A tyrosine on a helix, with a histidine one turn away, marks the site on this target, a BolA family transcriptional regulator from Pseudomonadota. The binder is a nanobody. Every structure and binding outcome here comes from computation, not measurement.

Target: MNNDKLISEVKELLSKRFNTTRIEIIDDSENHVGHSGNSGGAHLNLEIVSVDFEGLSRVERHKFIYKCLDGFIPVKIHALKVLALSPSEL

Starting nanobody: QVQLQESGGGLVQPGGSLRLSCAASGSISDDYNMGWYRQAPGKQREPVAISLIFADAYYAEPVKGRFTISRDNAQNKVYLQMNSLKPEDTAVYYCWLLDLDIFIDSWGQGTQVTVSS

Backbone model:
Amino acid sequence: MNNDKLISEVKELLSKRFNTTRIEIIDDSENHVGHSGNSGGAHLNLEIVSVDFEGLSRVERHKFIYKCLDGFIPVKIHALKVLALSPSEL
Amino acid sequence: QVQLQESGGGLVQPGGSLRLSCAASGSISDDYNMGWYRQAPGKQREPVAISLIFADAYYAEPVKGRFTISRDNAQNKVYLQMNSLKPEDTAVYYCWLLDLDIFIDSWGQGTQVTVSS
């Protein structure tokens, strides 16, 4: 399944919500083909770097990201792996 | 590896209730989503109710207000209270766990729920 449009929508939402220096999304759905079938959701790996994450715990960062994407998880995005970093952690 | 053990399915009349349970065992990360999917004959497997670790619980539209998911993190269990059951709820219900650290899904064997007069 081609998830390029979904990935573009997710990047746009994240860029509007967070002051980011980097957003990278890798579509890992092909490694999970047997799970999804024709109507399965995407398996995405997200790396995001934002000044808004400074001083926040990993759990807090994940909660903000999940809230930003609450129209997509868990149906359109079946699995989302997140690496959320502040610039000072680079 | 994670093993999922489901229980609580069965035959029930329309309007009745069932409670499904699922226990996860094995090597489980601190961060995981856990919940229930279902598959009716001739249809694709669909999410029903999912306890999301970083968000409010997800419910599919047909079950909102009738089904309630709850989670016991100490025992790695999830429960699905199904009230006001309808014939359309007839399906095999699968426990599902997504480990968010290793990015691997686990599925139970499924438990049949049949809602019929």

Numbering runs sequentially along each chain, without an antibody scheme. Each variant is made from the current lead, initially the starting nanobody, and compared with it.

## Variant 1

Nanobody L52, in CDR2, rests against target I73. Does L to R at position 52 bring stronger binding?

Result: No, predicted binding weakens sharply, and no reliable complex emerges. A charged side chain probably suits this hydrophobic contact poorly.

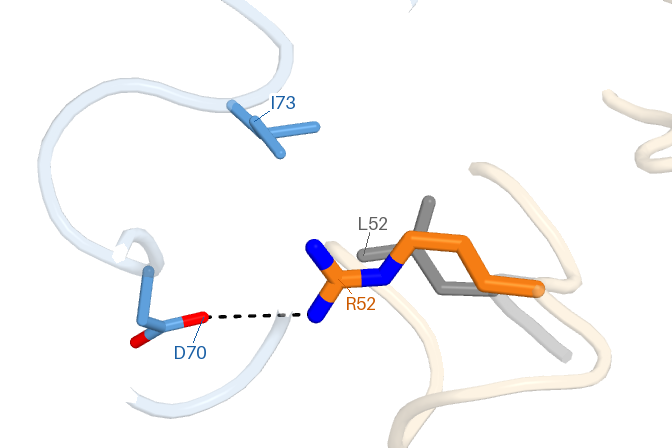
L to R at position 52 near target D70 and I73, with the old side chain gray, the new one orange and target residues blue. These views use one predicted model apiece and draw its polar contacts as dashes; the discussion ignores those that don't recur across predictions.

## Variant 2

Nanobody N33 grazes target Y66, I50 meets target P74, and L98 meets target A79. Is binding better after N to F at 33, I to T at 50 and L to M at 98?

Result: It is predicted to be far worse, with an uncertain binding mode. Added bulk at 33 or lost hydrophobic surface at 50 could contribute, but neither is isolated.

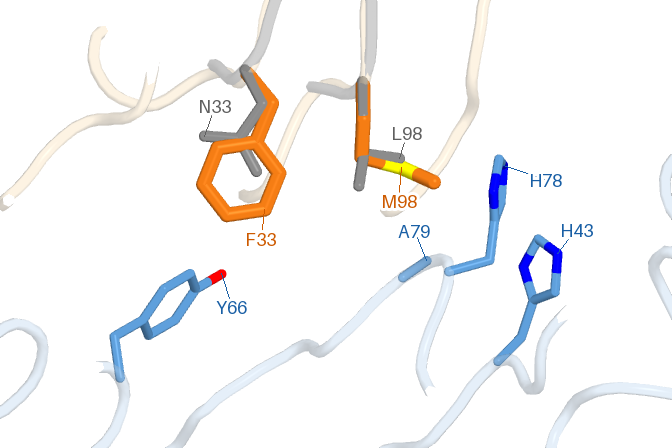
N to F at 33 and L to M at 98, overlaid on the earlier pose near target H43, Y66, H78 and A79.

## Variant 3

Nanobody D31, in CDR1, forms a salt bridge with target R58. Claim: D to K at position 31 leaves binding about equal. True or false?

Result: False; modelled binding is far worse, and the nanobody cannot be placed reliably. Lysine likely turns attraction to the arginine into repulsion.

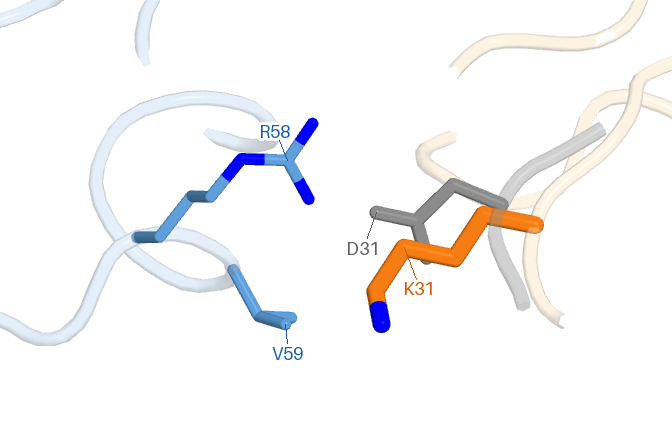
D to K at 31 beside target R58 and V59.

## Variant 4

Nanobody Y58 lies against target P74 and V75, while W96 contacts target H78 and D105 hydrogen-bonds to it. Do Y to F at 58, W to D at 96 and D to N at 105 strengthen binding?

Result: No; predicted binding roughly matches the lead, which stays. F58 keeps the tyrosine's contacts, but D96 only brushes H78. N105 touches target H35 and hydrogen-bonds to target H43, and nanobody W107 bonds to the H35 backbone. These gains may offset the loosened hold on H78.

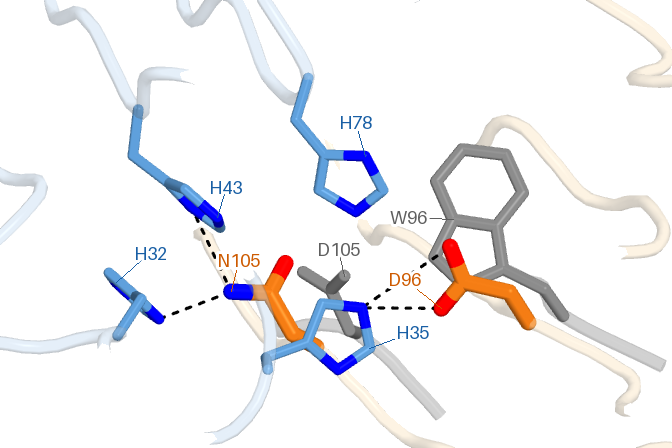
D to N at 105 and W to D at 96 near target H32, H35, H43 and H78.

## Variant 5

Nanobody F54, in CDR2, nestles among target V59, H62, K63 and Y66; L52 touches target I73, and D105 bonds to target H78. Is binding better after L to Y at 52, F to Y at 54 and D to S at 105?

Result: No, it is predicted to be worse, and the docking is unreliable. The tyrosines may crowd their sites, or serine may fall short of H78.

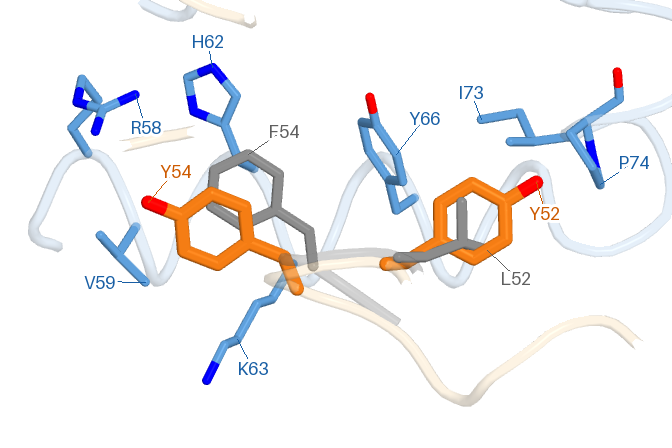
F to Y at 54 and L to Y at 52, overlaid on the earlier pose near target V59, H62, Y66 and I73.

## Variant 6

Nanobody F103, in CDR3, covers target H43, A79, L80 and K81; D31 pairs with target R58, and F54 meets the Y66 helix. Claim: D to S at 31, F to I at 54 and F to L at 103 leave binding about equal. True or false?

Result: False; computed binding is far worse, with no dependable arrangement. Losing the aromatic rings is a plausible cause, though the substitutions cannot be separated here.

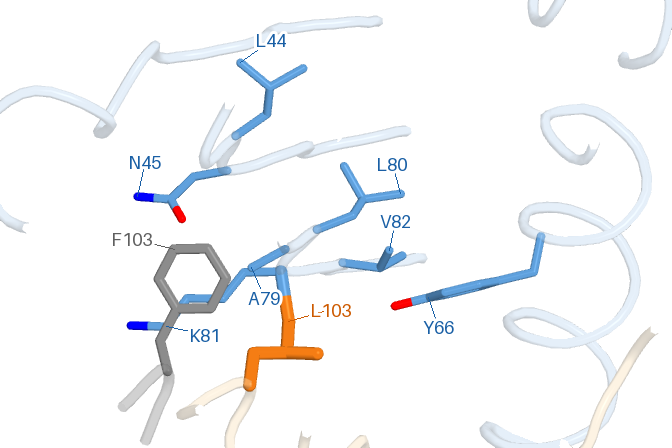
F to L at 103 near target A79, L80, K81 and V82.

## Variant 7

Nanobody I50, F54 and L98 contact the target's P74, Y66 helix and A79, respectively. Do I to E at 50, F to I at 54 and L to I at 98 tighten binding?

Result: No, predicted binding weakens and the complex is poorly defined. A charge against proline or altered side-chain shapes could each spoil the fit.

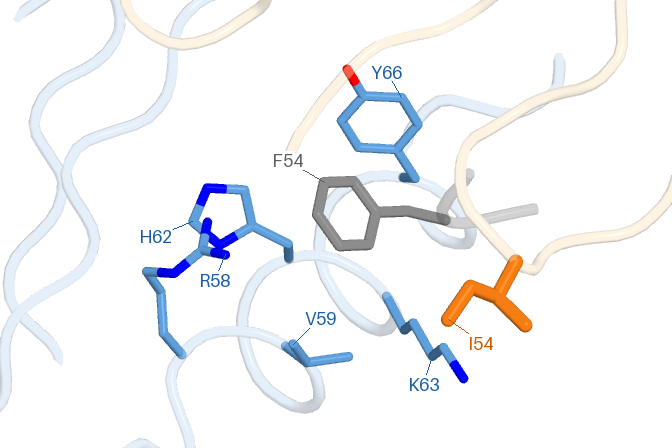
F to I at 54, overlaid on the earlier pose near target V59, H62, K63 and Y66.

## Variant 8

Nanobody F103 spans target H43 and A79 to K81, and D105 bonds to target H78. Is binding better after F to Y at 103 and D to E at 105?

Result: Better, yes, in the prediction, and this becomes the current lead. Y103 contacts L80 and K81, E105 keeps the H78 bond, and nanobody W107 gains target S36. Retaining a ring and an acid while extending their reach may help, but the credit cannot be divided.

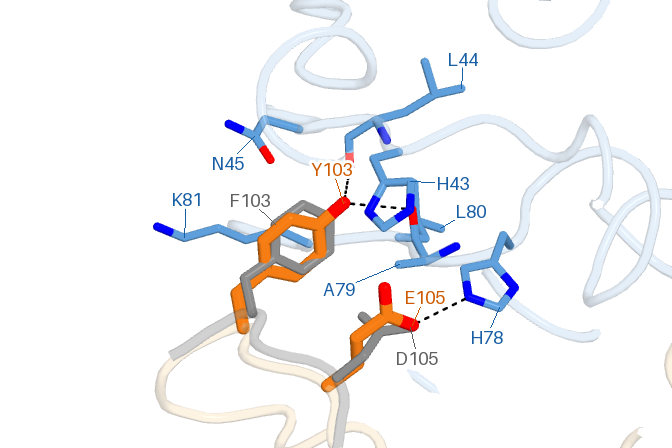
F to Y at 103 and D to E at 105 near target H43, H78, L80 and K81.

## Variant 9

Nanobody Y58 lies over target P74 and V75, and W96 over target H78. Claim: Y to T at 58 with W to Q at 96 leaves binding about equal. True or false?

Result: False; expected binding is far worse, with no trustworthy placement. Variant 4 tolerated losing W96 while keeping a ring at 58, so suspicion falls on the threonine, without proof.

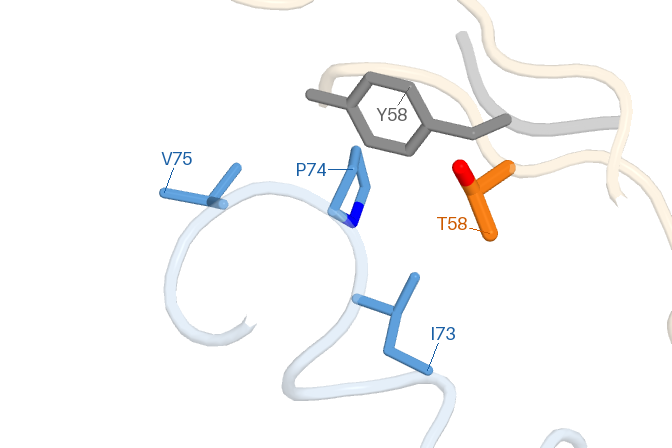
Y to T at 58 beside target I73, P74 and V75.

## Variant 10

Nanobody A55, in CDR2, touches target Y66. Does A to L at position 55 bring stronger binding?

Result: Yes, predicted binding is far stronger, and this variant takes the lead. L55 reaches target Y66, K67, D70 and I73; nanobody L52 gains target P74, and L100 gains Y66. Leucine apparently fills space that alanine leaves empty, burying more nonpolar surface.

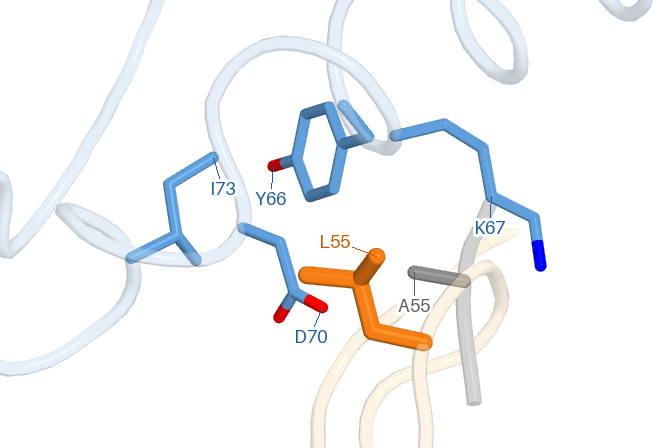
A to L at 55 among target Y66, K67, D70 and I73.

## Variant 11

In the current lead, nanobody D31 only skims target V59, N33 grazes target Y66, and A57 has no lasting contact. Is binding better after D to L at 31, N to D at 33 and A to P at 57?

Result: Modelled binding is better, and all three carry forward. L31 settles against V59 and nanobody L100 gains target H62, while D33 still grazes Y66 and P57 stays clear. Proline might stiffen CDR2, but the contacts single out no cause.

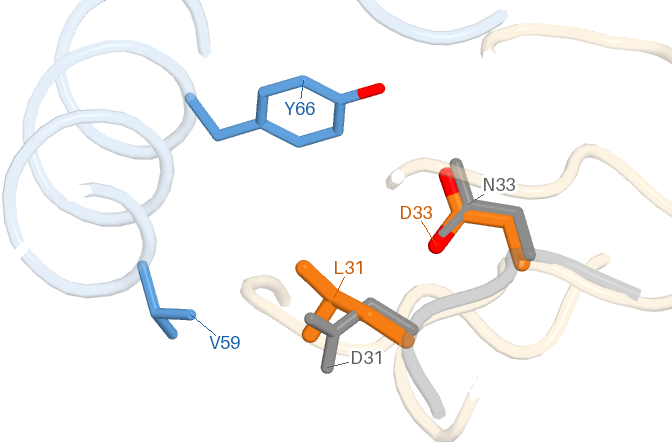
D to L at 31 and N to D at 33 near target V59 and Y66.

## Variant 12

Nanobody L55 sits among target Y66, K67, D70 and I73, and E105 bonds to target H78. Claim: L to D at 55 with E to L at 105 leaves binding about equal. True or false?

Result: False; predicted binding is far worse and the orientation doubtful. Aspartate brings negative charge near D70, and leucine's side chain cannot hydrogen-bond; either could be costly.

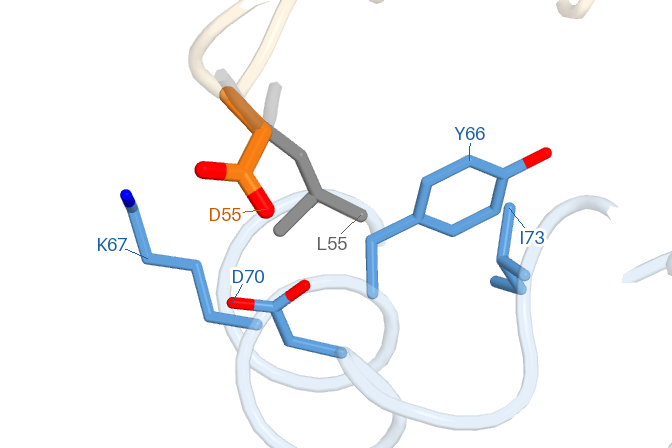
L to D at 55, overlaid on the earlier pose near target Y66, K67, D70 and I73.

## Variant 13

Nanobody Y103 now contacts target H62, L80 and K81, hydrogen-bonding to H62 and the target's V82 backbone. Does Y to D at position 103 strengthen binding?

Result: No, computed binding weakens. D103 retains only K81, and nanobody L100 loses H62. Aspartate seems too short to bridge the target's helix and strand.

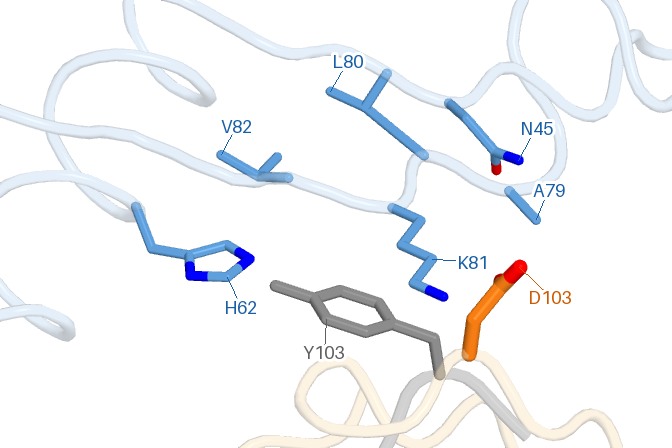
Y to D at 103 near target H62, L80, K81 and V82.

## Variant 14

Nanobody F54 fits among target V59, H62, K63 and Y66, its backbone hydrogen-bonding to target K67. Is binding better after F to I at position 54 alone?

Result: No, it is predicted to be far worse. I54 touches H62, K63, Y66 and K67 but loses V59 and the backbone bond, and nanobody Y103 loses its bond to H62. A branched side chain evidently cannot stand in for the flat ring, which may also explain variants 6 and 7.

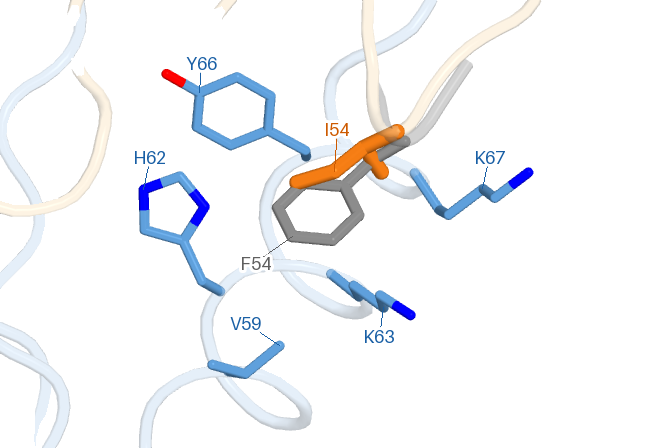
F to I at 54 among target V59, H62, K63, Y66 and K67.

## Variant 15

Nanobody L31 leans on target V59. Claim: L to S at position 31 leaves binding about equal. True or false?

Result: True, by prediction, and the lead keeps leucine. S31 hardly reaches V59, so that contact probably contributes little and is unlikely to explain variant 11's gain.

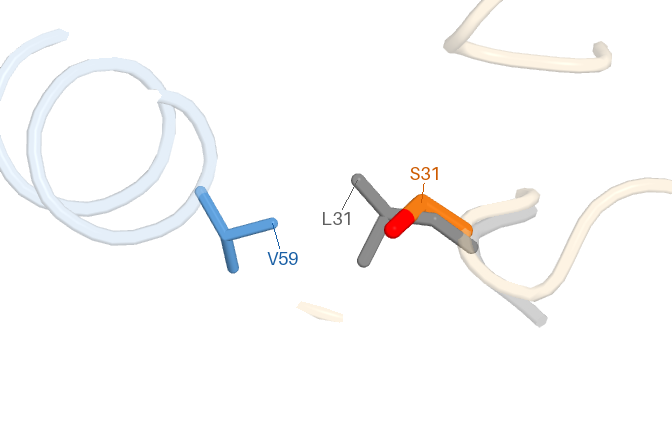
L to S at 31 beside target V59.

## Variant 16

Nanobody F54 lies along the target's Y66 helix, and E105 bonds to target H78. Do F to I at 54 and E to A at 105 bring stronger binding?

Result: No, predicted binding falls steeply, and no credible complex forms. Isoleucine at 54 is damaging alone, so alanine's share is unclear.

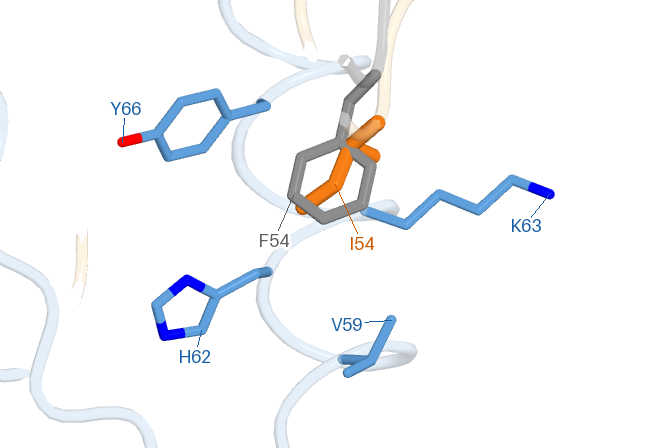
F to I at 54 near target V59, H62, K63 and Y66.

## What the target wants

The best design is variant 11, with a confidently modelled interface and far better predicted binding than the start. It carries L31, D33, L55, P57, Y103 and E105.

Final nanobody: QVQLQESGGGLVQPGGSLRLSCAASGSISDLYDMGWYRQAPGKQREPVAISLIFLDPYYAEPVKGRFTISRDNAQNKVYLQMNSLKPEDTAVYYCWLLDLDIYIESWGQGTQVTVSS

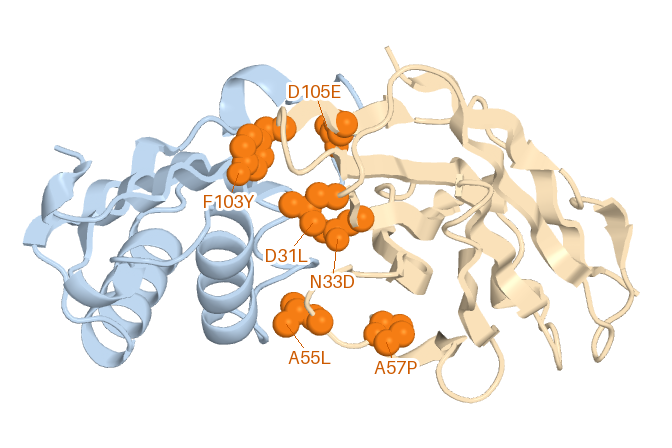
The final complex, with the target pale blue, the nanobody pale orange and side chains that differ from the start as orange spheres.

The predictions favor a hydrophobic CDR2: phenylalanine at 54 against target V59, H62, K63 and Y66, leucine at 55 between target Y66 and I73, and leucine at 52 against target I73 and P74. Less directly, they support isoleucine at 50 and an aromatic ring at 58 over the target's P74 loop.

In CDR3 they favor tyrosine at 103, linking target H62 to the L80–V82 strand, and a hydrogen-bonding side chain such as glutamate at 105 near target H78, though 105 is never tested alone. Position 31 accepts leucine or serine. The predictions argue against positive charge at 31 or 52, isoleucine at 54 and aspartate at 103, and probably against an acid at 55.